# Antibody variants against nucleoid-associated protein KC957_01950

The target was the bacterial nucleoid-associated protein KC957_01950: MSKFDQAKMLLQMKKLQKELQKMIIEVEQGEGAVRVEITGEQKIKKIHIDPEQVDLDDISELERWLEDAIKEAIQQSQKIAAEKMQPFMGMLGNLGL

The starting antibody Fv, numbered sequentially along each chain, was: VH: QVQLVQSGAEVKKPGASVKVSCKAFGYTSTNYVMHWVRQAPGQGLEWVGWIIPAIGLTRYAQKFQGRVTMTRDTSISTAYMELSRLRSDDTAVYYCARKIKRSNGRFDSWGQGTMVTVSS VL: DIQMTQSPSSVSASVGDRVTIACQASQYINKYLNWYQQRPGKAPQLLIYAASNLGSGVPSRFSGSGSGTDFTLTINSLQPEDFATYYCQQSYDEPRTFGGGTKLEIK

Here is the predicted structure of the unmutated complex.
Amino acid sequence: MSKFDQAKMLLQMKKLQKELQKMIIEVEQGEGAVRVEITGEQKIKKIHIDPEQVDLDDISELERWLEDAIKEAIQQSQKIAAEKMQPFMGMLGNLGL
Amino acid sequence: QVQLVQSGAEVKKPGASVKVSCKAFGYTSTNYVMHWVRQAPGQGLEWVGWIIPAIGLTRYAQKFQGRVTMTRDTSISTAYMELSRLRSDDTAVYYCARKIKRSNGRFDSWGQGTMVTVSS
Amino acid sequence: DIQMTQSPSSVSASVGDRVTIACQASQYINKYLNWYQQRPGKAPQLLIYAASNLGSGVPSRFSGSGSGTDFTLTINSLQPEDFATYYCQQSYDEPRTFGGGTKLEIK
């Protein structure tokens, strides 16, 4: 692999990292009662709770919706990041990364 | 007092699409969830999906993913369900059903139903 | 998906009888179980919500009970208008799922 090819690959990887940082994945639970926004790097950006969908006398239902939404958000973020890294996996192995 | 009025019966050939409407009368809340449920002749009830008209958020049952689209026009209090690439086993009465706000997920207002018949 | 199993699938009864319909969820659903009545050719109508609460305008001869996985609809002193199909529906998780229905027929 030439030094030019290595430099081009590193630029493409940096571009991918910035794409993942800007990516917003939204997950929903409780028919819109809870919505979670997460980046392609598994960083939670925002949690929305719709007070008209929540029964304050049943907080355990809200806790379940939050737990499920956050778990799903992490899973979706991990899946998308892995899919976008797949083209580089052979090259990363050759470089010892 | 809420009343949901659906569009009339449809007869379609396999491969076509159908769009069913559901208009709400009796109150103007924009913060509700509209569900769609179907019932094949002589069969039970099957959930298709939902839309939150205020924000356009949708969720579809896995069985219908890729073939169903739910939309709305909030200015006329109307929700729509479009089902594409119709097959004979899509023959059913399609209901809109409105969820009461808060948890419990009950449908206390139902449209009268729209019969969709798919035949060659 | 949460499977909802109703029993019996049909029952024959006379006016004045007491009828009990069972609904079982394949997993824990707390109290998030609704019952609907569907008369022939009509849309379903809410009967019971959150396992035991009567819907608006529903006669007191209808009652619901249960929590967790096992639920019961009871109709005391059947009336002619009660001959219909009854569905349970869980609202605990997506997708919303219905039981197969119980048809209540006149004997």

All structures and outcomes described here were predicted by a model, and none was measured.

## CDR-H3 and the light-chain tyrosines

The first mutant changed H:serine 103 to asparagine in CDR-H3 (H: and L: mark the heavy and light chains; target residues have no prefix). Predicted binding was essentially unchanged. The serine had only grazed Gln53 and Asp55, and the asparagine found no lasting partner. H:Lys101 slipped away from Glu52 at no evident cost. The starting design remained the template, the best design so far and the basis of the next mutant.

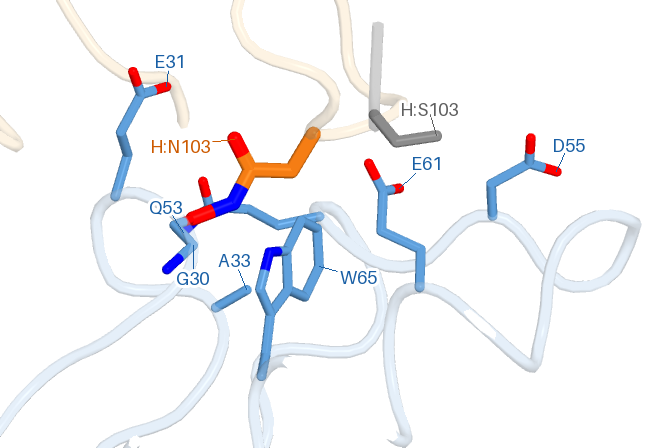
H:serine 103 to asparagine, with the old side chain gray, the new one orange, and target residues including Gln53 and Asp55 blue. Dashes in these pictures mark polar contacts in a single prediction; the description keeps to bonds found in a majority of the models.

Changing H:lysine 99 to tyrosine, at the base of the same loop, was predicted to weaken binding. The lysine had formed a salt bridge with Glu31, in a target loop, and a hydrogen bond with Gln53. The mutant could not be placed reliably on the target, but a rigid, neutral ring was probably a poor substitute for a flexible amine among these polar groups.

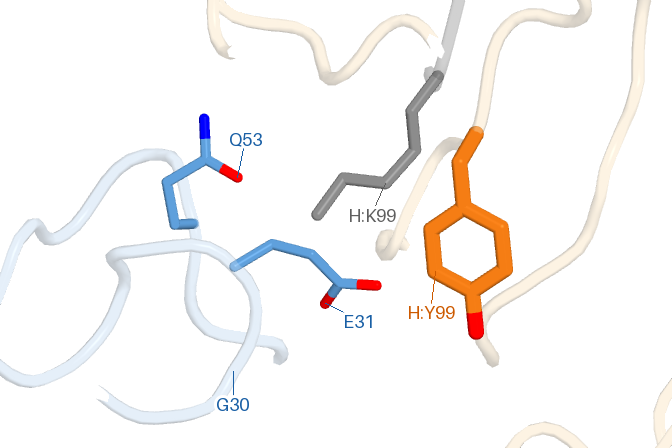
H:lysine 99 to tyrosine, shown with target Gly30, Glu31 and Gln53.

In CDR-L1, L:tyrosine 32 to phenylalanine gave a poorer predicted binder. The tyrosine had rested against Glu61 and hydrogen-bonded to Asp58. The new complex was too uncertain to interpret, but since phenylalanine lacks only the hydroxyl, the bond to Asp58 was the likely loss.

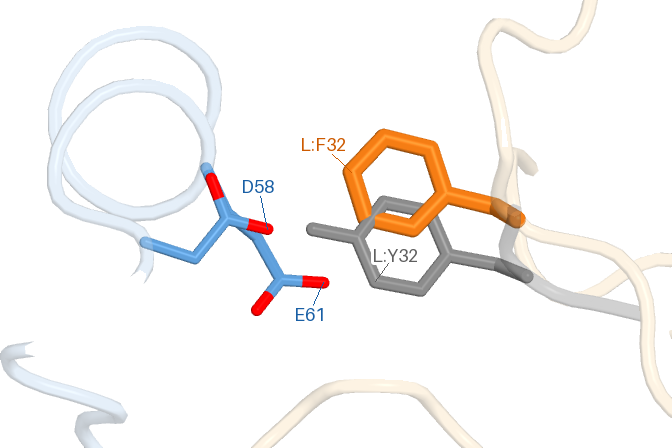
L:tyrosine 32 to phenylalanine beside target Asp58 and Glu61.

Back in CDR-H3, H:lysine 101 to aspartate also weakened predicted binding. The lysine had lain against Glu52, and no dependable arrangement emerged for the mutant. That contact had already proved dispensable, so the likelier trouble was bringing a negative charge near Asp50 and Glu52.

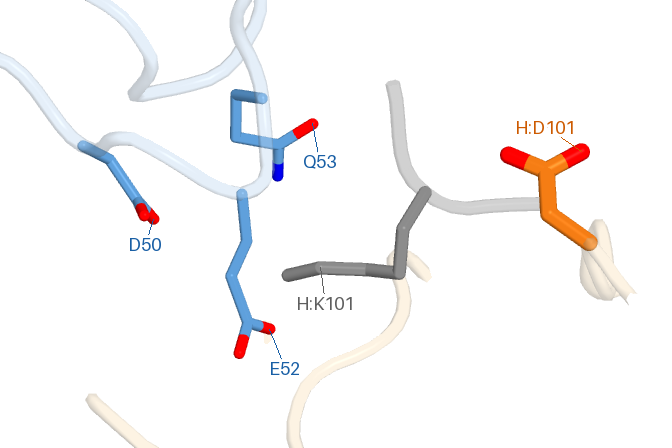
H:lysine 101 to aspartate, laid onto the template's pose, with target Asp50, Glu52 and Gln53.

The next mutant combined H:serine 103 to arginine with L:tyrosine 92 to lysine in CDR-L3, and was a poorer predicted binder. The serine had contributed little, whereas the tyrosine had leaned on Arg64 and hydrogen-bonded to it through its backbone. A lysine there may have been repelled by Arg64, or the new arginine may have crowded CDR-H3. With both changed and the geometry unresolved, neither could be singled out.

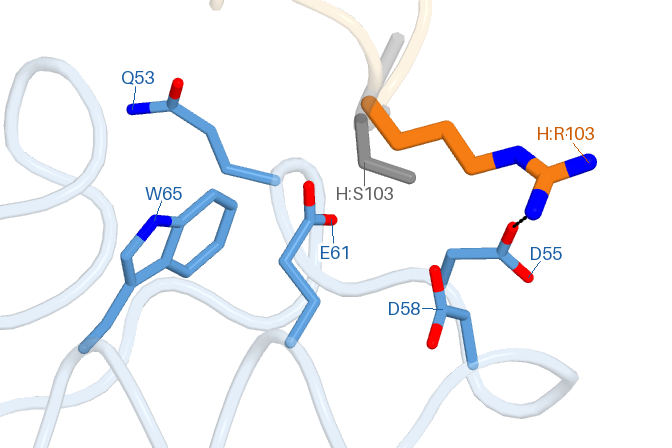
H:serine 103 to arginine among target Gln53, Asp55, Asp58, Glu61 and Trp65.

Mutating H:glycine 105 to serine in CDR-H3 was predicted to strengthen binding, and this mutant became the template. Neither residue held a steady contact with the target in this comparison, but their surroundings shifted. H:Asn31 gained a hydrogen bond to Asp50, H:Lys99 settled against Glu31, and H:Arg102 against Gly30. In exchange, H:Lys99 lost its bond to Gln53, and the packing of H:Asn31 with Glu52 and of H:His35 with Glu31 lapsed. Serine allows fewer backbone conformations than glycine, so it may have acted through the shape of the loop.

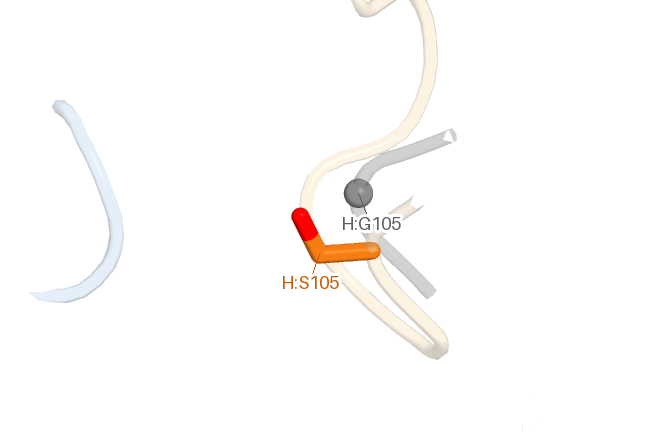
H:glycine 105 to serine, with no target residue near enough to be drawn.

On this template, L:tyrosine 92 to leucine lowered predicted affinity. Leucine preserved the backbone hydrogen bond and the packing with Arg64, but not a side-chain hydrogen bond that the tyrosine now made to it. Across the interface, H:Ser105 gained a bond to Glu31, while H:Lys99 stopped packing against that residue and H:Arg102 let go of Gly30 and the Glu31 backbone. Hydrophobic bulk alone apparently did not replace the polar aromatic side chain.

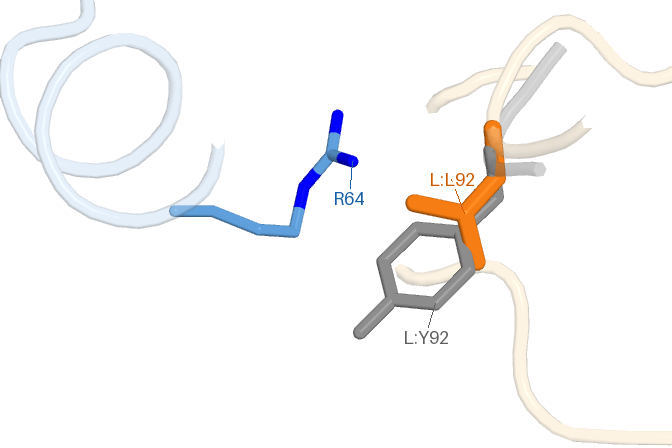
L:tyrosine 92 to leucine next to target Arg64.

## Around target Glu28, Glu31 and Glu52

In CDR-H2, H:tryptophan 50 to lysine produced a far poorer predicted binder. The indole had stretched across Glu28 and Glu31, and without it the model found no convincing way to seat the antibody. Although lysine would complement those glutamates in charge, the broad, flat surface of the ring seems to have mattered more.

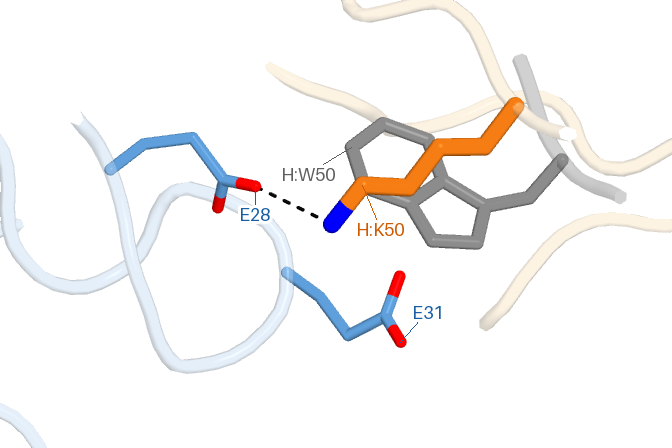
H:tryptophan 50 to lysine, with target Glu28 and Glu31.

Pairing H:asparagine 31 to serine in CDR-H1 with H:lysine 99 to proline was predicted to weaken binding severely. The asparagine had hydrogen-bonded to Asp50 and Glu52, and the lysine had lain against Glu31 in a salt bridge. The mutant's contacts could not be trusted. Serine has a shorter reach, and proline both removes the charge and constrains the backbone, so either or both could have been responsible.

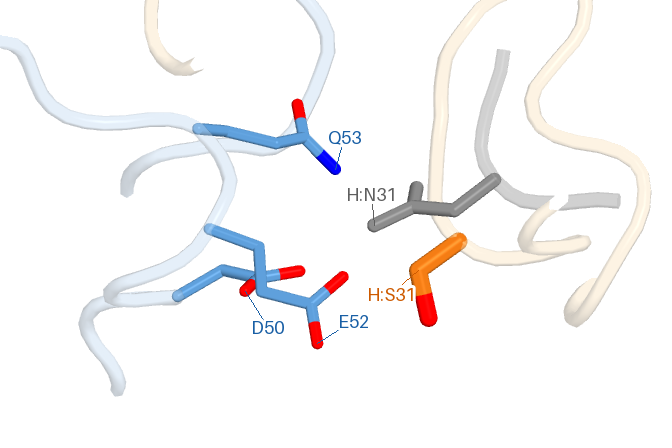
H:asparagine 31 to serine near target Asp50, Glu52 and Gln53.

## The heavy-chain loops along target Pro51 to Asp55

At the tip of CDR-H3, H:serine 103 to glycine made a better predicted binder and was carried forward. The serine had been resting on Asp55, whereas the glycine formed a backbone-to-backbone hydrogen bond with Gln53. H:Arg102 moved from Gly30 and Glu31 over to Val54 and Asp55, and H:Asn104 gained a hydrogen bond to Glu61. Removing the side chain probably let the main chain turn and approach the target in a way that neither serine nor asparagine had encouraged.

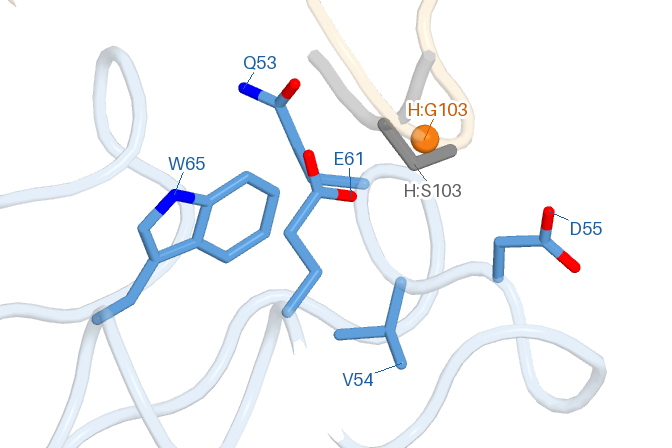
H:serine 103 to glycine, with target Gln53, Val54, Asp55, Glu61 and Trp65.

With H:arginine 102 to asparagine and L:tyrosine 32 to valine together, predicted binding fell sharply. The arginine had run along Val54 and Asp55, bonding to the Val54 backbone, while the tyrosine had engaged Asp58 and Glu61. No reliable complex was obtained. Shortening both side chains plausibly loosened the hold of both chains, though their shares of the loss could not be separated.

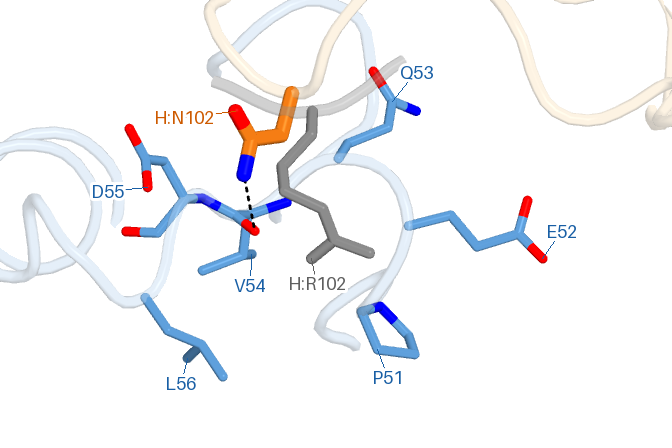
H:arginine 102 to asparagine beside the target stretch from Pro51 to Leu56.

The single mutation of H:arginine 102 to methionine was predicted to weaken binding. Methionine still touched Asp55 but gave up the packing and hydrogen bond with Val54, and H:Asn104 no longer packed against Glu61. Because methionine is also long and flexible, the result suggested that this acidic stretch favored a positive group at the end of the side chain.

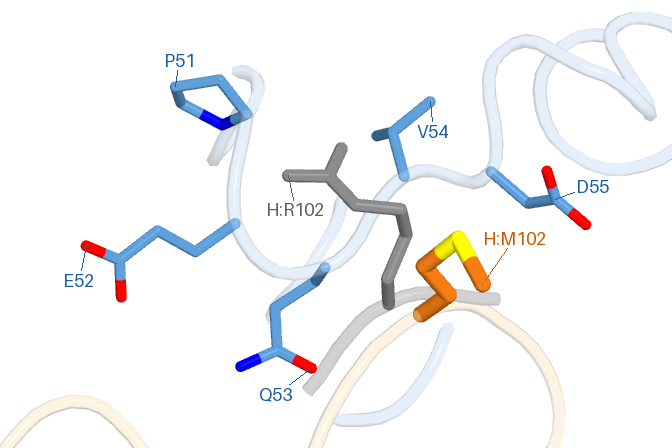
H:arginine 102 to methionine, with target residues Pro51 through Asp55.

A mutant carrying H:valine 33 to alanine in CDR-H1 and H:lysine 101 to arginine was a better predicted binder, and both mutations entered the template. Alanine sat against Glu31 as valine had, and neither residue at H:101 made a persistent target contact. The gains lay nearby: the H:Asn31 backbone bonded to Gln53, and H:Tyr32 packed against Gln53 while bonding to the Glu52 backbone. The improvement came despite the loss of the salt bridge from H:Lys99 to Glu31. CDR-H1 appeared to have seated more closely, but neither mutation could be credited alone.

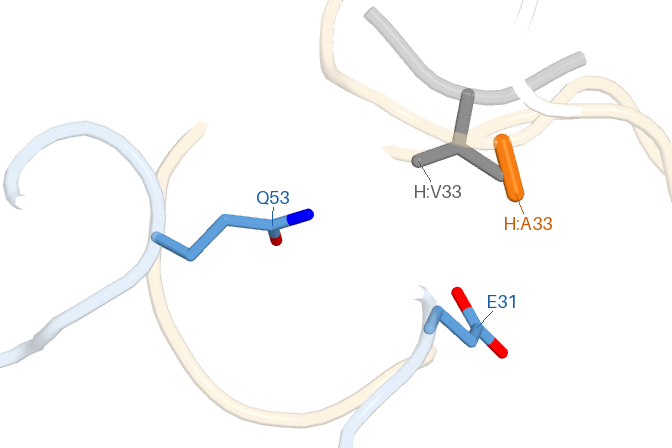
H:valine 33 to alanine, shown with target Glu31 and Gln53.

## CDR-H2 and the tip of CDR-H3

Combining H:arginine 59 to lysine in CDR-H2 with H:asparagine 104 to glycine left predicted binding about where it was, and the template was kept. Lysine maintained the salt bridge to Glu28, on a target strand, and also packed against it. Glycine retained the hydrogen bond to Glu61, which needed only the backbone. L:Glu94 came close to the like-charged Glu28, but both mutated positions were still doing their jobs, which probably explained the tolerance.

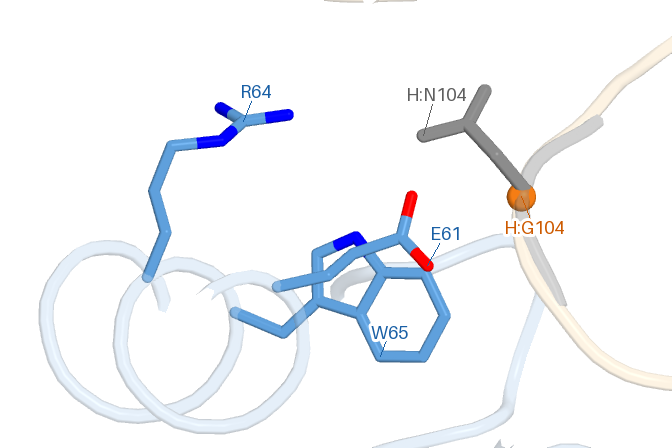
H:asparagine 104 to glycine near target Glu61, Arg64 and Trp65.

Also in CDR-H2, H:isoleucine 52 to serine yielded a poorer predicted binder. The isoleucine had merely brushed Glu31 and Gly32, and the serine made no stable contact. Further off, H:Asn31 and H:Lys99 lost their bonds to Gln53, H:Arg102 left Asp55, and L:Glu94 approached Glu28. New contacts of H:His35 with Glu31 and H:Asn104 with Asp58 did not make up the difference. The isoleucine's bulk may have helped to position the neighboring loops.

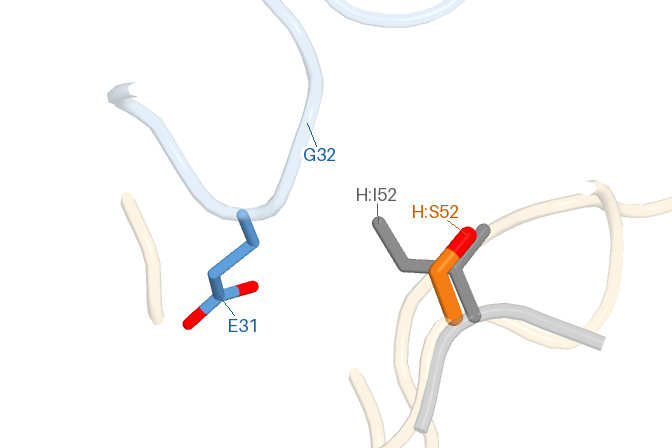
H:isoleucine 52 to serine beside target Glu31 and Gly32.

Changing H:arginine 102 to lysine made no appreciable difference to predicted binding, so arginine stayed. Lysine kept the packing with Glu52 and Gln53, but lost that with Val54 and Asp55, along with the hydrogen bonds to the Pro51 and Val54 backbones. H:Asn104 traded its bond to Glu61 for one to Asp58, against which L:Tyr32 now also packed. Set beside the methionine mutant, this suggested that positive charge mattered more here than arginine's particular hydrogen bonds.

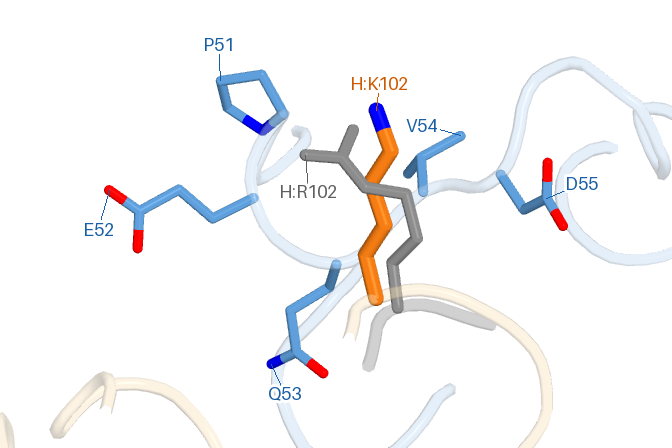
H:arginine 102 to lysine along target Pro51, Glu52, Gln53, Val54 and Asp55.

Mutating H:asparagine 104 to tyrosine was predicted to weaken binding greatly. The backbone hydrogen bond to Glu61 disappeared, leaving only a glancing contact, and L:Tyr32 lost its bond to Asp58. Since glycine had been tolerated here in a double mutant, the problem was probably the added ring, which may have pushed the loop off the target helix and disturbed the adjacent light chain.

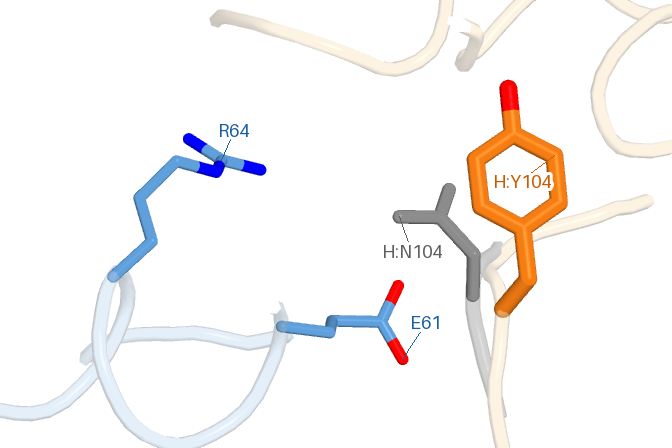
H:asparagine 104 to tyrosine, with target Glu61 and Arg64.

Together, H:serine 29 to threonine in CDR-H1 and H:serine 105 to arginine gave a poorer predicted binder. Threonine dropped the hydrogen bond that H:Ser29 had made to Glu52. H:Ser105 by now hydrogen-bonded to Glu31; arginine replaced this with a salt bridge and lay against Glu31 and Trp65, but brought its charge close to Arg64. Although H:His35 and L:Tyr32 gained some packing, H:Gly103 lost its main-chain bond to Gln53, and H:Arg102 withdrew from Gln53 and Asp55. The salt bridge may have come at the expense of the loop's fit, though the threonine could also have been to blame.

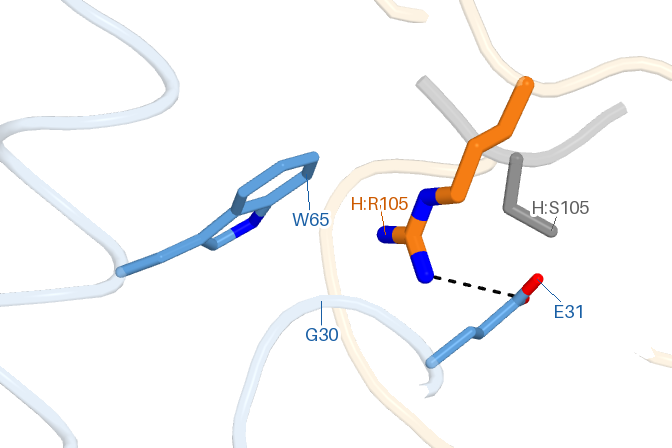
H:serine 105 to arginine among target Gly30, Glu31 and Trp65.

## The interface as a whole

The best design carried H:valine 33 to alanine, H:lysine 101 to arginine, H:serine 103 to glycine and H:glycine 105 to serine. It was a far better predicted binder than the start, with an interface modelled at moderate confidence.

Its sequence was: VH: QVQLVQSGAEVKKPGASVKVSCKAFGYTSTNYAMHWVRQAPGQGLEWVGWIIPAIGLTRYAQKFQGRVTMTRDTSISTAYMELSRLRSDDTAVYYCARKIRRGNSRFDSWGQGTMVTVSS VL: DIQMTQSPSSVSASVGDRVTIACQASQYINKYLNWYQQRPGKAPQLLIYAASNLGSGVPSRFSGSGSGTDFTLTINSLQPEDFATYYCQQSYDEPRTFGGGTKLEIK

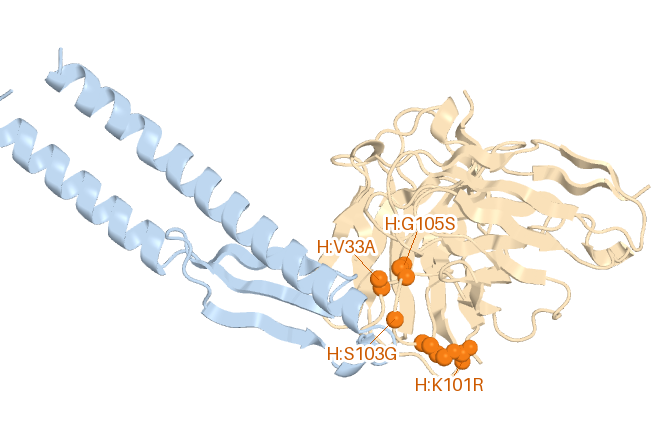
The whole final complex, with the target pale blue, the binder pale orange, and side chains that differ from the start as orange spheres.

On this largely acidic surface, the predictions favored hydrogen-bond donors, aromatic rings and well-placed positive charges. Around Glu28 and Glu31, that meant the broad ring of H:Trp50, a basic residue at H:59, and H:His35, H:Ser105 and L:Arg96 as polar partners, with the bulk of H:Ile52 alongside. From Asp50 to Asp55, the interface rested on hydrogen bonds from H:Ser29, H:Asn31, H:Tyr32 and H:Lys99, a long positive side chain at H:102, and glycine at H:103; H:Ala33 and H:Arg101 were favored as a pair. Toward Asp58, Glu61 and Arg64, the preference was for tyrosines at L:32 and L:92 and a compact residue at H:104, while L:Lys31 supplied a salt bridge to Asp58.

The predictions argued against an acid at H:101, tyrosine at H:99 or H:104, a neutral side chain at H:102, and removing the hydroxyl of L:Tyr32. Nor did they reward positive charge everywhere, since mutants that added it at H:50 or, in combinations, near Arg64 fared worse. They favored charge complementarity where it preserved the aromatic contacts and left the CDR-H3 backbone free to lie close against the target.